The starting design is an antibody Fv set against YqzH, an uncharacterized protein from Bacillus subtilis. All structures and binding outcomes here are inferred by computation, not measured.

Target: MEKFVEKMLGQALRQYGRNVAIDPLSPYEKQSLKAALQERRNEEPDEDLHAHIEDIIYDYVTNQGLFS

Starting design: VH: QVQLVESGGGVVRPGRSLRLSCAASGFTFSKYSMNWVRQAPGKGLEWVAYIRRKRNQKYYRDSVKGRFTISRDDSKNTLYLQMNSLRTEDTAVYYCAREDLVDVDGEYTLSTLYVWGLGTTVTVSS VL: DIVMTQSPLSLSVTPGEPASISCRSSQSLLLSDDDSSLDWYLQKPGHSPQLLIYLASDRASGVPDRFSGSGSGTEYTLKISRVEAEDVGVYYCMQSLFYPLTFGQGTKLEIK

Numbering runs sequentially along each chain. Heavy-chain CDR-H2 faces an acidic surface formed by target Glu44, Glu47, Glu54 and Asp55. CDR-H3 follows the target loop from Pro45 to Asp48 and reaches Leu49, Arg41 and Phe4. The light chain rests on helical target residues, including Phe4, Lys7, Met8 and His50. This design is the current lead until another improves on it.

## Design 1

Problem: Would heavy-chain Q57N bind better or worse than the current lead?

Solution: Worse, by prediction. Gln57 lies against target Glu54, and the shorter asparagine may not reach it. The variant cannot be placed reliably, so that explanation is tentative.

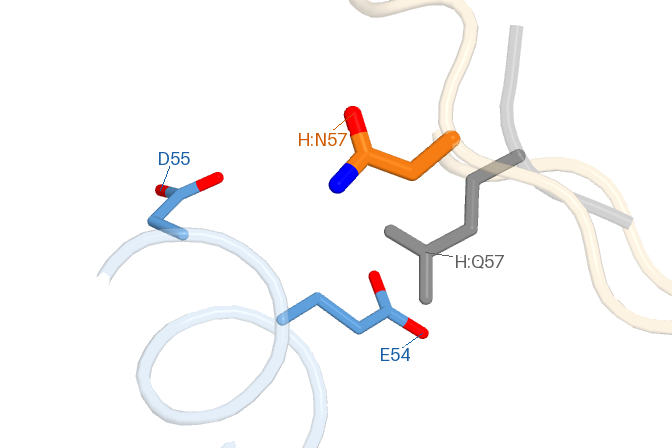
Heavy-chain Q57N, with the old side chain gray, the new one orange, and target Glu54 and Asp55 blue. The close-ups each come from a single predicted structure, whose polar contacts are dashed; the description keeps to bonds found in a majority of the models.

## Design 2

Problem: How does heavy-chain R55K affect binding strength?

Solution: Predicted strength is about the same, so the lead stands. Arg55 only grazes target Asp55, whereas lysine forms a salt bridge with it. Lysine also approaches the positive target Arg40, which may cancel the benefit.

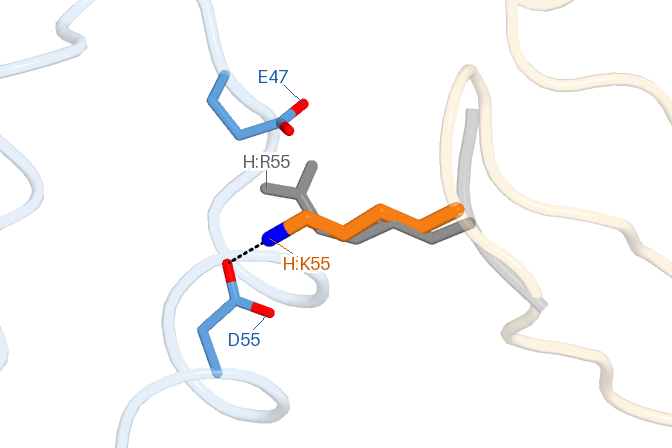
Heavy-chain R55K with target Glu47 and Asp55.

## Design 3

Problem: Would heavy-chain R53H + light-chain Y99F be a gain or a loss?

Solution: A large predicted loss. Heavy-chain Arg53 pairs with target Glu44 and Glu47, while light-chain Tyr99 contacts target Gln11 and His50. The variant finds no dependable pose. Losing positive charge beside acids is a plausible cause, but the mutations cannot be judged separately.

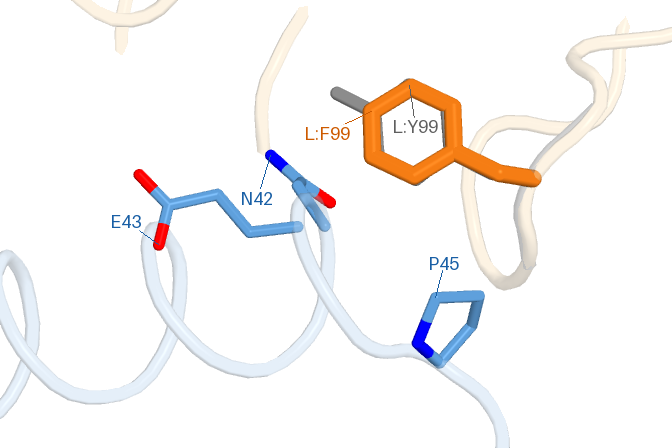
Light-chain Y99F, with the old binder overlaid on the new pose, near target Asn42, Glu43 and Pro45.

## Design 4

Problem: Would heavy-chain L110M bind better or worse?

Solution: Better in the model, and it becomes the current lead. Both side chains lean on target Leu49, but flexible, unbranched methionine may fit more comfortably. Next door, heavy-chain Thr109 gains contact with target Asp48.

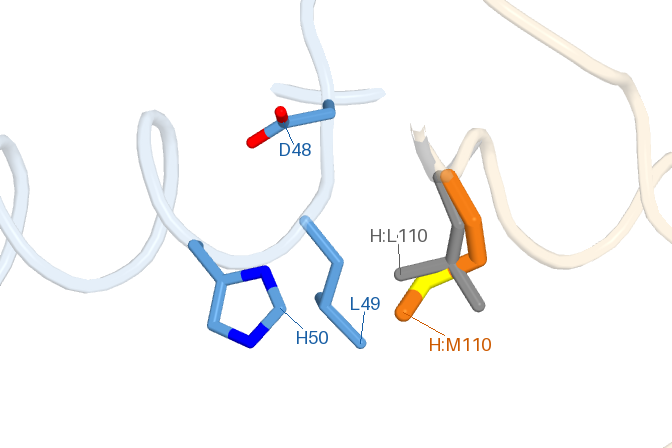
Heavy-chain L110M with target Asp48, Leu49 and His50.

## Design 5

Problem: What does heavy-chain M110H do to binding strength?

Solution: Computed strength falls sharply. Methionine covers target Leu49, and a rigid, polar histidine probably suits that greasy neighbor poorly. The new pose is too uncertain to confirm this.

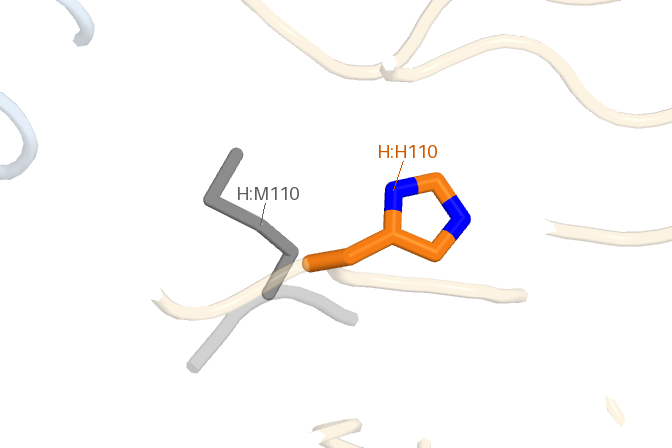
Heavy-chain M110H, with the old binder overlaid on the new pose and no target residue close enough to draw.

## Design 6

Problem: Is light-chain L97I a gain or a loss?

Solution: A predicted loss. Isoleucine keeps leucine's contact with target Phe4 and its backbone hydrogen bond to His50, but loses target Met8. Branching nearer the backbone seems to spoil the fit against this helix.

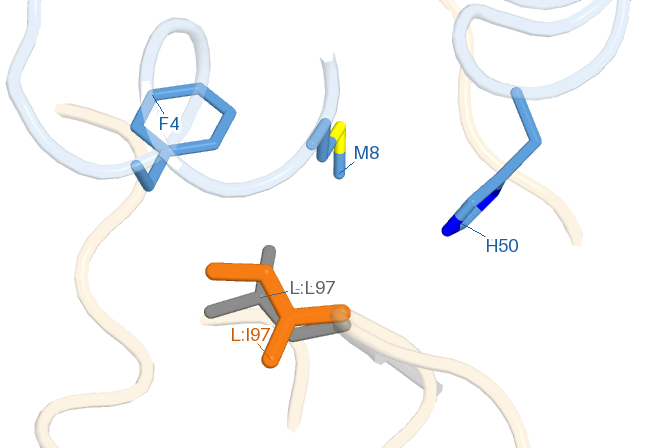
Light-chain L97I with target Phe4, Met8 and His50.

## Design 7

Problem: Would heavy-chain R53K bind better or worse?

Solution: It is predicted to bind better and joins L110M in the current lead. Lysine keeps the hydrogen bond that arginine now makes to the backbone of target Asp46, but gives up the salt bridge to Glu47. Meanwhile, heavy-chain Arg55 gains a bridge to target Glu44, so the benefit may lie in how the whole loop settles.

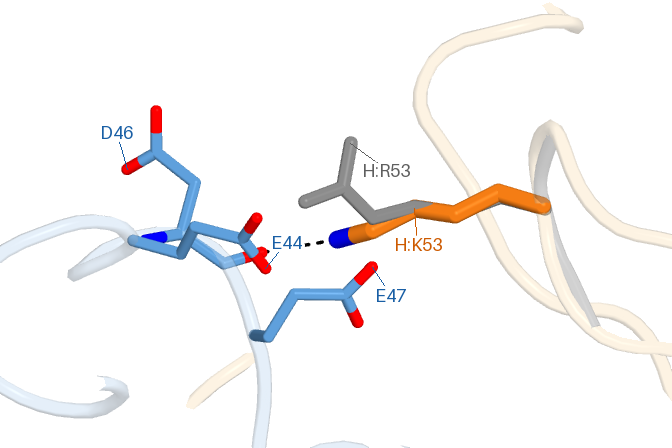
Heavy-chain R53K with target Glu44, Asp46 and Glu47.

## Design 8

Problem: How does heavy-chain R55A+L101Y affect binding strength?

Solution: Modelled strength drops steeply. Ala55 cannot make arginine's salt bridges to target Glu44 and Asp55. Tyr101 merely brushes the loop where leucine sits against target Asp46 and Asp48. Either mutation, or both, could be responsible.

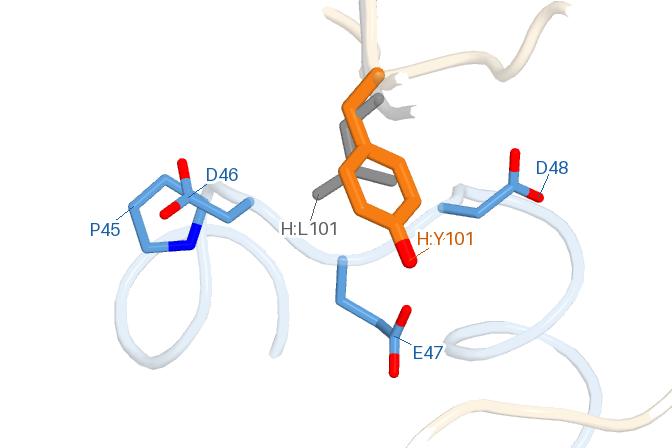
Heavy-chain L101Y with target Pro45, Asp46, Glu47 and Asp48.

## Design 9

Problem: Would heavy-chain T109S+T112V be a gain or a loss?

Solution: A computed loss. Ser109 preserves the backbone hydrogen bond with target Leu49 but loses threonine's packing against target Asp48. Neither residue at heavy-chain 112 has a lasting target contact, so the missing methyl at 109 is the likelier, though unproven, cause.

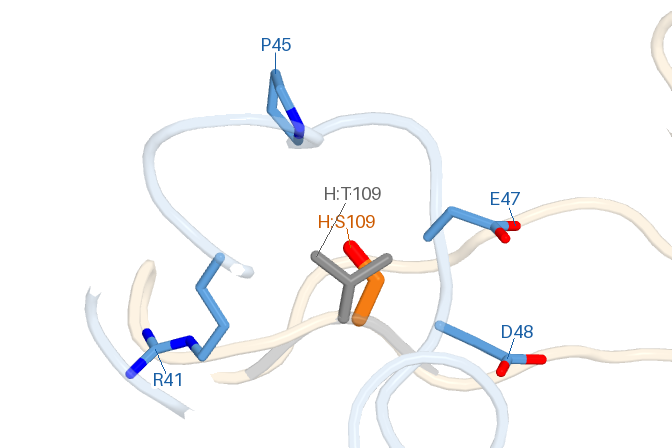
Heavy-chain T109S with target Arg41, Pro45, Glu47 and Asp48.

## Design 10

Problem: Would light-chain A56G bind better or worse?

Solution: Neither; predicted binding is about the same, and the lead stays. Neither alanine nor glycine steadily touches the target from this CDR-L2 position, so the methyl appears dispensable.

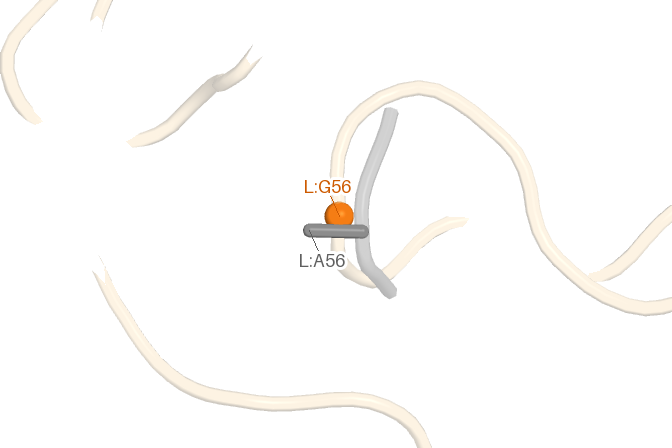
Light-chain A56G, with no target residue near enough to show.

## Design 11

Problem: What is the impact of heavy-chain M110L on binding strength?

Solution: Predicted strength decreases greatly. Leucine still meets target Leu49, although heavy-chain Gln57 loses target Glu54. The contacts hardly explain so large a drop, but the reversal supports the preference for methionine.

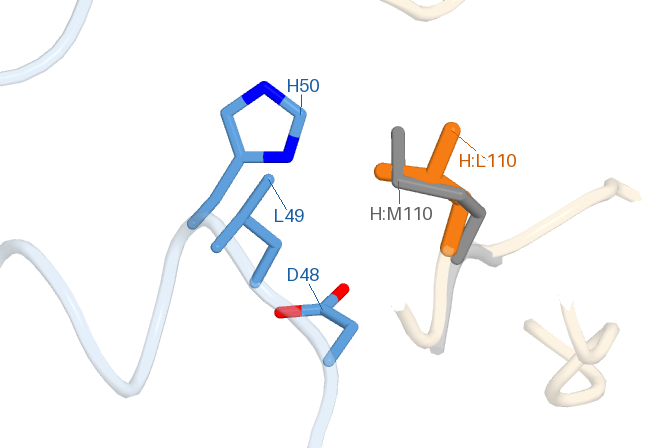
Heavy-chain M110L with target Asp48, Leu49 and His50.

## Design 12

Problem: Is heavy-chain K53Y a gain or a loss?

Solution: A large loss in the model. Tyrosine lies against target Glu47 but drops lysine's hydrogen bond to the Asp46 backbone. A bulky, neutral ring seems a poor substitute for a positive amine beside this acidic loop.

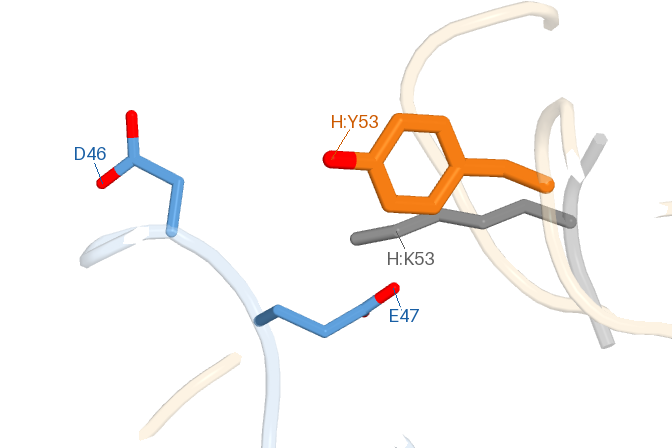
Heavy-chain K53Y with target Asp46 and Glu47.

## Design 13

Problem: Would heavy-chain R52I bind better or worse?

Solution: Far worse, by prediction. Arg52 forms salt bridges with target Glu47 and Asp55 while resting on Ala51. Isoleucine touches target Ala51 and Glu54 but cannot pair with charges, and heavy-chain Tyr59 loses its hold on Glu54. Nonpolar contact apparently cannot replace this network.

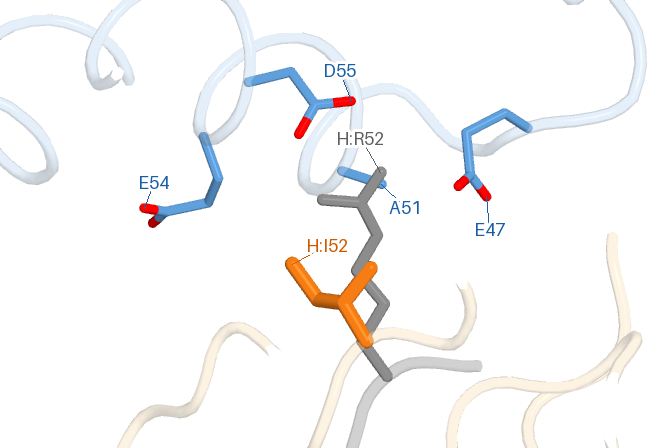
Heavy-chain R52I with target Glu47, Ala51, Glu54 and Asp55.

## Design 14

Problem: How does heavy-chain Q57H+L101Y affect binding strength?

Solution: Expected strength falls sharply. In the lead, Gln57 meets target Glu54, and Leu101 meets target Asp46 and Asp48. The variant has no trustworthy pose to compare. L101Y again accompanies a large loss, which casts suspicion on it without isolating it.

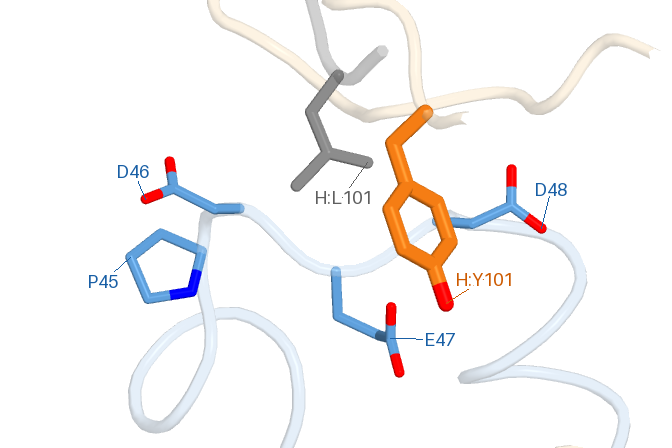
Heavy-chain L101Y beside target Pro45, Asp46, Glu47 and Asp48.

## Design 15

Problem: Would heavy-chain E107Q be a gain or a loss?

Solution: Neither, as computed, so the lead is unchanged. Glu107 bonds to target Arg41 through its backbone, whereas glutamine only skims target Glu2 and Arg41. New hydrogen bonds to those residues from heavy-chain Tyr108 and Thr109 may compensate.

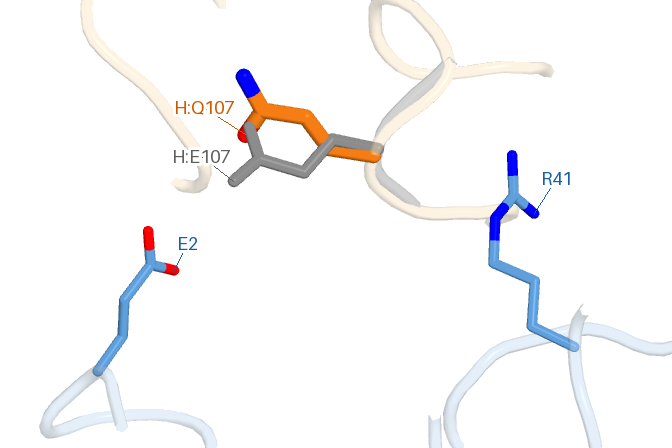
Heavy-chain E107Q with target Glu2 and Arg41.

## Design 16

Problem: Would heavy-chain Y108W bind better or worse?

Solution: About the same in the model, so tyrosine stays. Tryptophan keeps tyrosine's contacts with target Phe4 and Leu49 and adds Glu2, Val5, Leu37 and Arg41. However, light-chain Gln27 loses target Lys7 and light-chain Leu97 loses target Met8, perhaps offsetting the wider coverage.

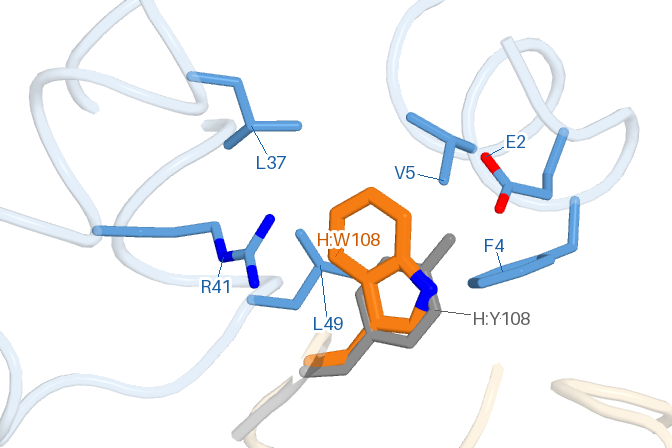
Heavy-chain Y108W with target Glu2, Phe4, Val5, Leu37, Arg41 and Leu49.

## Design 17

Problem: What does heavy-chain E99A+T112V do to binding strength?

Solution: Predicted strength rises slightly, and both mutations enter the current lead. Glu99 sits near the like-charged target Asp48, whereas alanine makes no steady contact. Heavy-chain 112 has no lasting target contact before or after. Relief of repulsion is the natural inference, though neither mutation is tested alone.

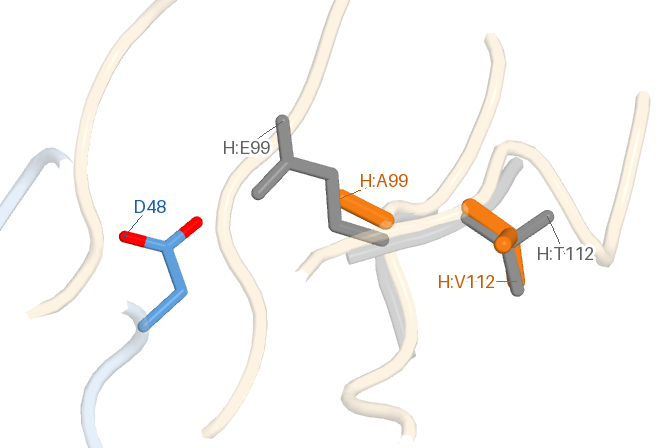
Heavy-chain E99A+T112V with target Asp48.

## Design 18

Problem: Is heavy-chain K53R a gain or a loss?

Solution: A predicted loss. Arginine keeps the bond to the target Asp46 backbone and adds packing and a salt bridge with target Glu47. These richer contacts do not explain the result, but it agrees with the earlier preference for lysine.

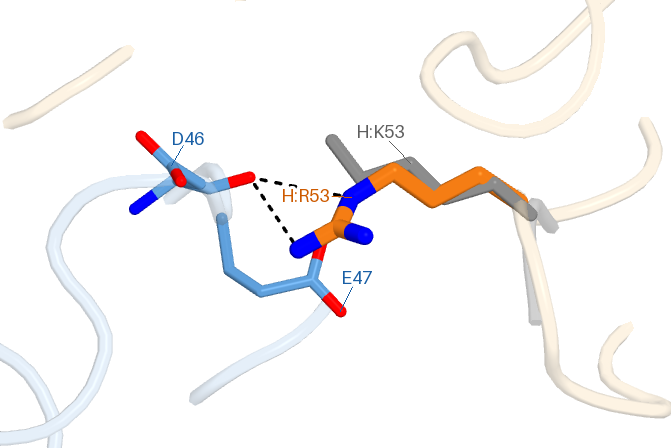
Heavy-chain K53R with target Asp46 and Glu47.

## Design 19

Problem: Would light-chain F98Y bind better or worse?

Solution: Neither; modelled binding is about the same, and phenylalanine stays. Tyrosine retains contact with target Lys7 and Met8 while losing Phe4. The site appears to tolerate the hydroxyl without benefiting from it.

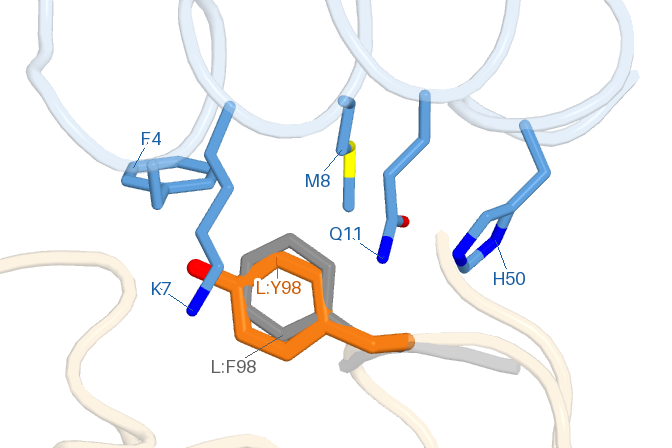
Light-chain F98Y with target Phe4, Lys7, Met8, Gln11 and His50.

## What the target wants

The best overall is Design 17, carrying heavy-chain R53K+E99A+L110M+T112V. It is predicted to bind far better than the start, with a confidently modelled interface.

Final design: VH: QVQLVESGGGVVRPGRSLRLSCAASGFTFSKYSMNWVRQAPGKGLEWVAYIRKKRNQKYYRDSVKGRFTISRDDSKNTLYLQMNSLRTEDTAVYYCARADLVDVDGEYTMSVLYVWGLGTTVTVSS VL: DIVMTQSPLSLSVTPGEPASISCRSSQSLLLSDDDSSLDWYLQKPGHSPQLLIYLASDRASGVPDRFSGSGSGTEYTLKISRVEAEDVGVYYCMQSLFYPLTFGQGTKLEIK

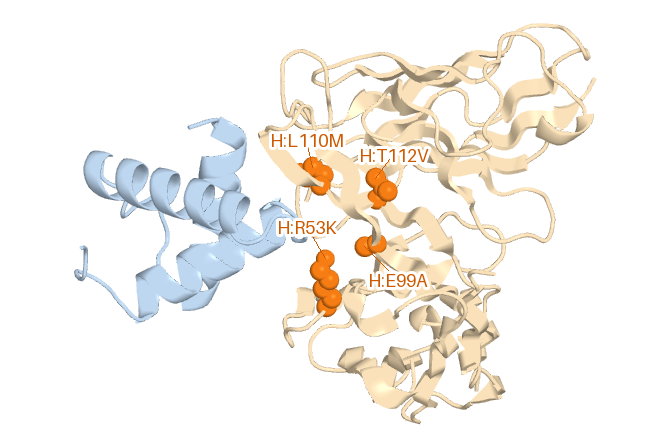
The final complex, with the target pale blue, the binder pale orange, and side chains that differ from the start as orange spheres.

The predictions favor positive charge facing the target's acidic surface: arginine at heavy-chain 52, lysine specifically at 53, and probably either at 55. Heavy-chain Gln57 and Tyr59 hold target Glu54. Around target Asp48 and Leu49, the favored arrangement is heavy-chain Leu101, Thr109 and a flexible Met110, with Ser111 hydrogen-bonding to Asp48 and, tentatively, no acid at heavy-chain 99. The nonpolar surface around target Phe4 and Met8 suits leucine at light-chain 97 and accepts either aromatic tried at light-chain 98 and heavy-chain 108.

The predictions argue against removing positive charge from CDR-H2, shortening heavy-chain 57, placing histidine or leucine at heavy-chain 110, or moving the branch at light-chain 97. Heavy-chain Tyr101 and Ser109 are also suspect, though seen only in paired mutations. Matching charge and shape appears to matter more here than adding contacts.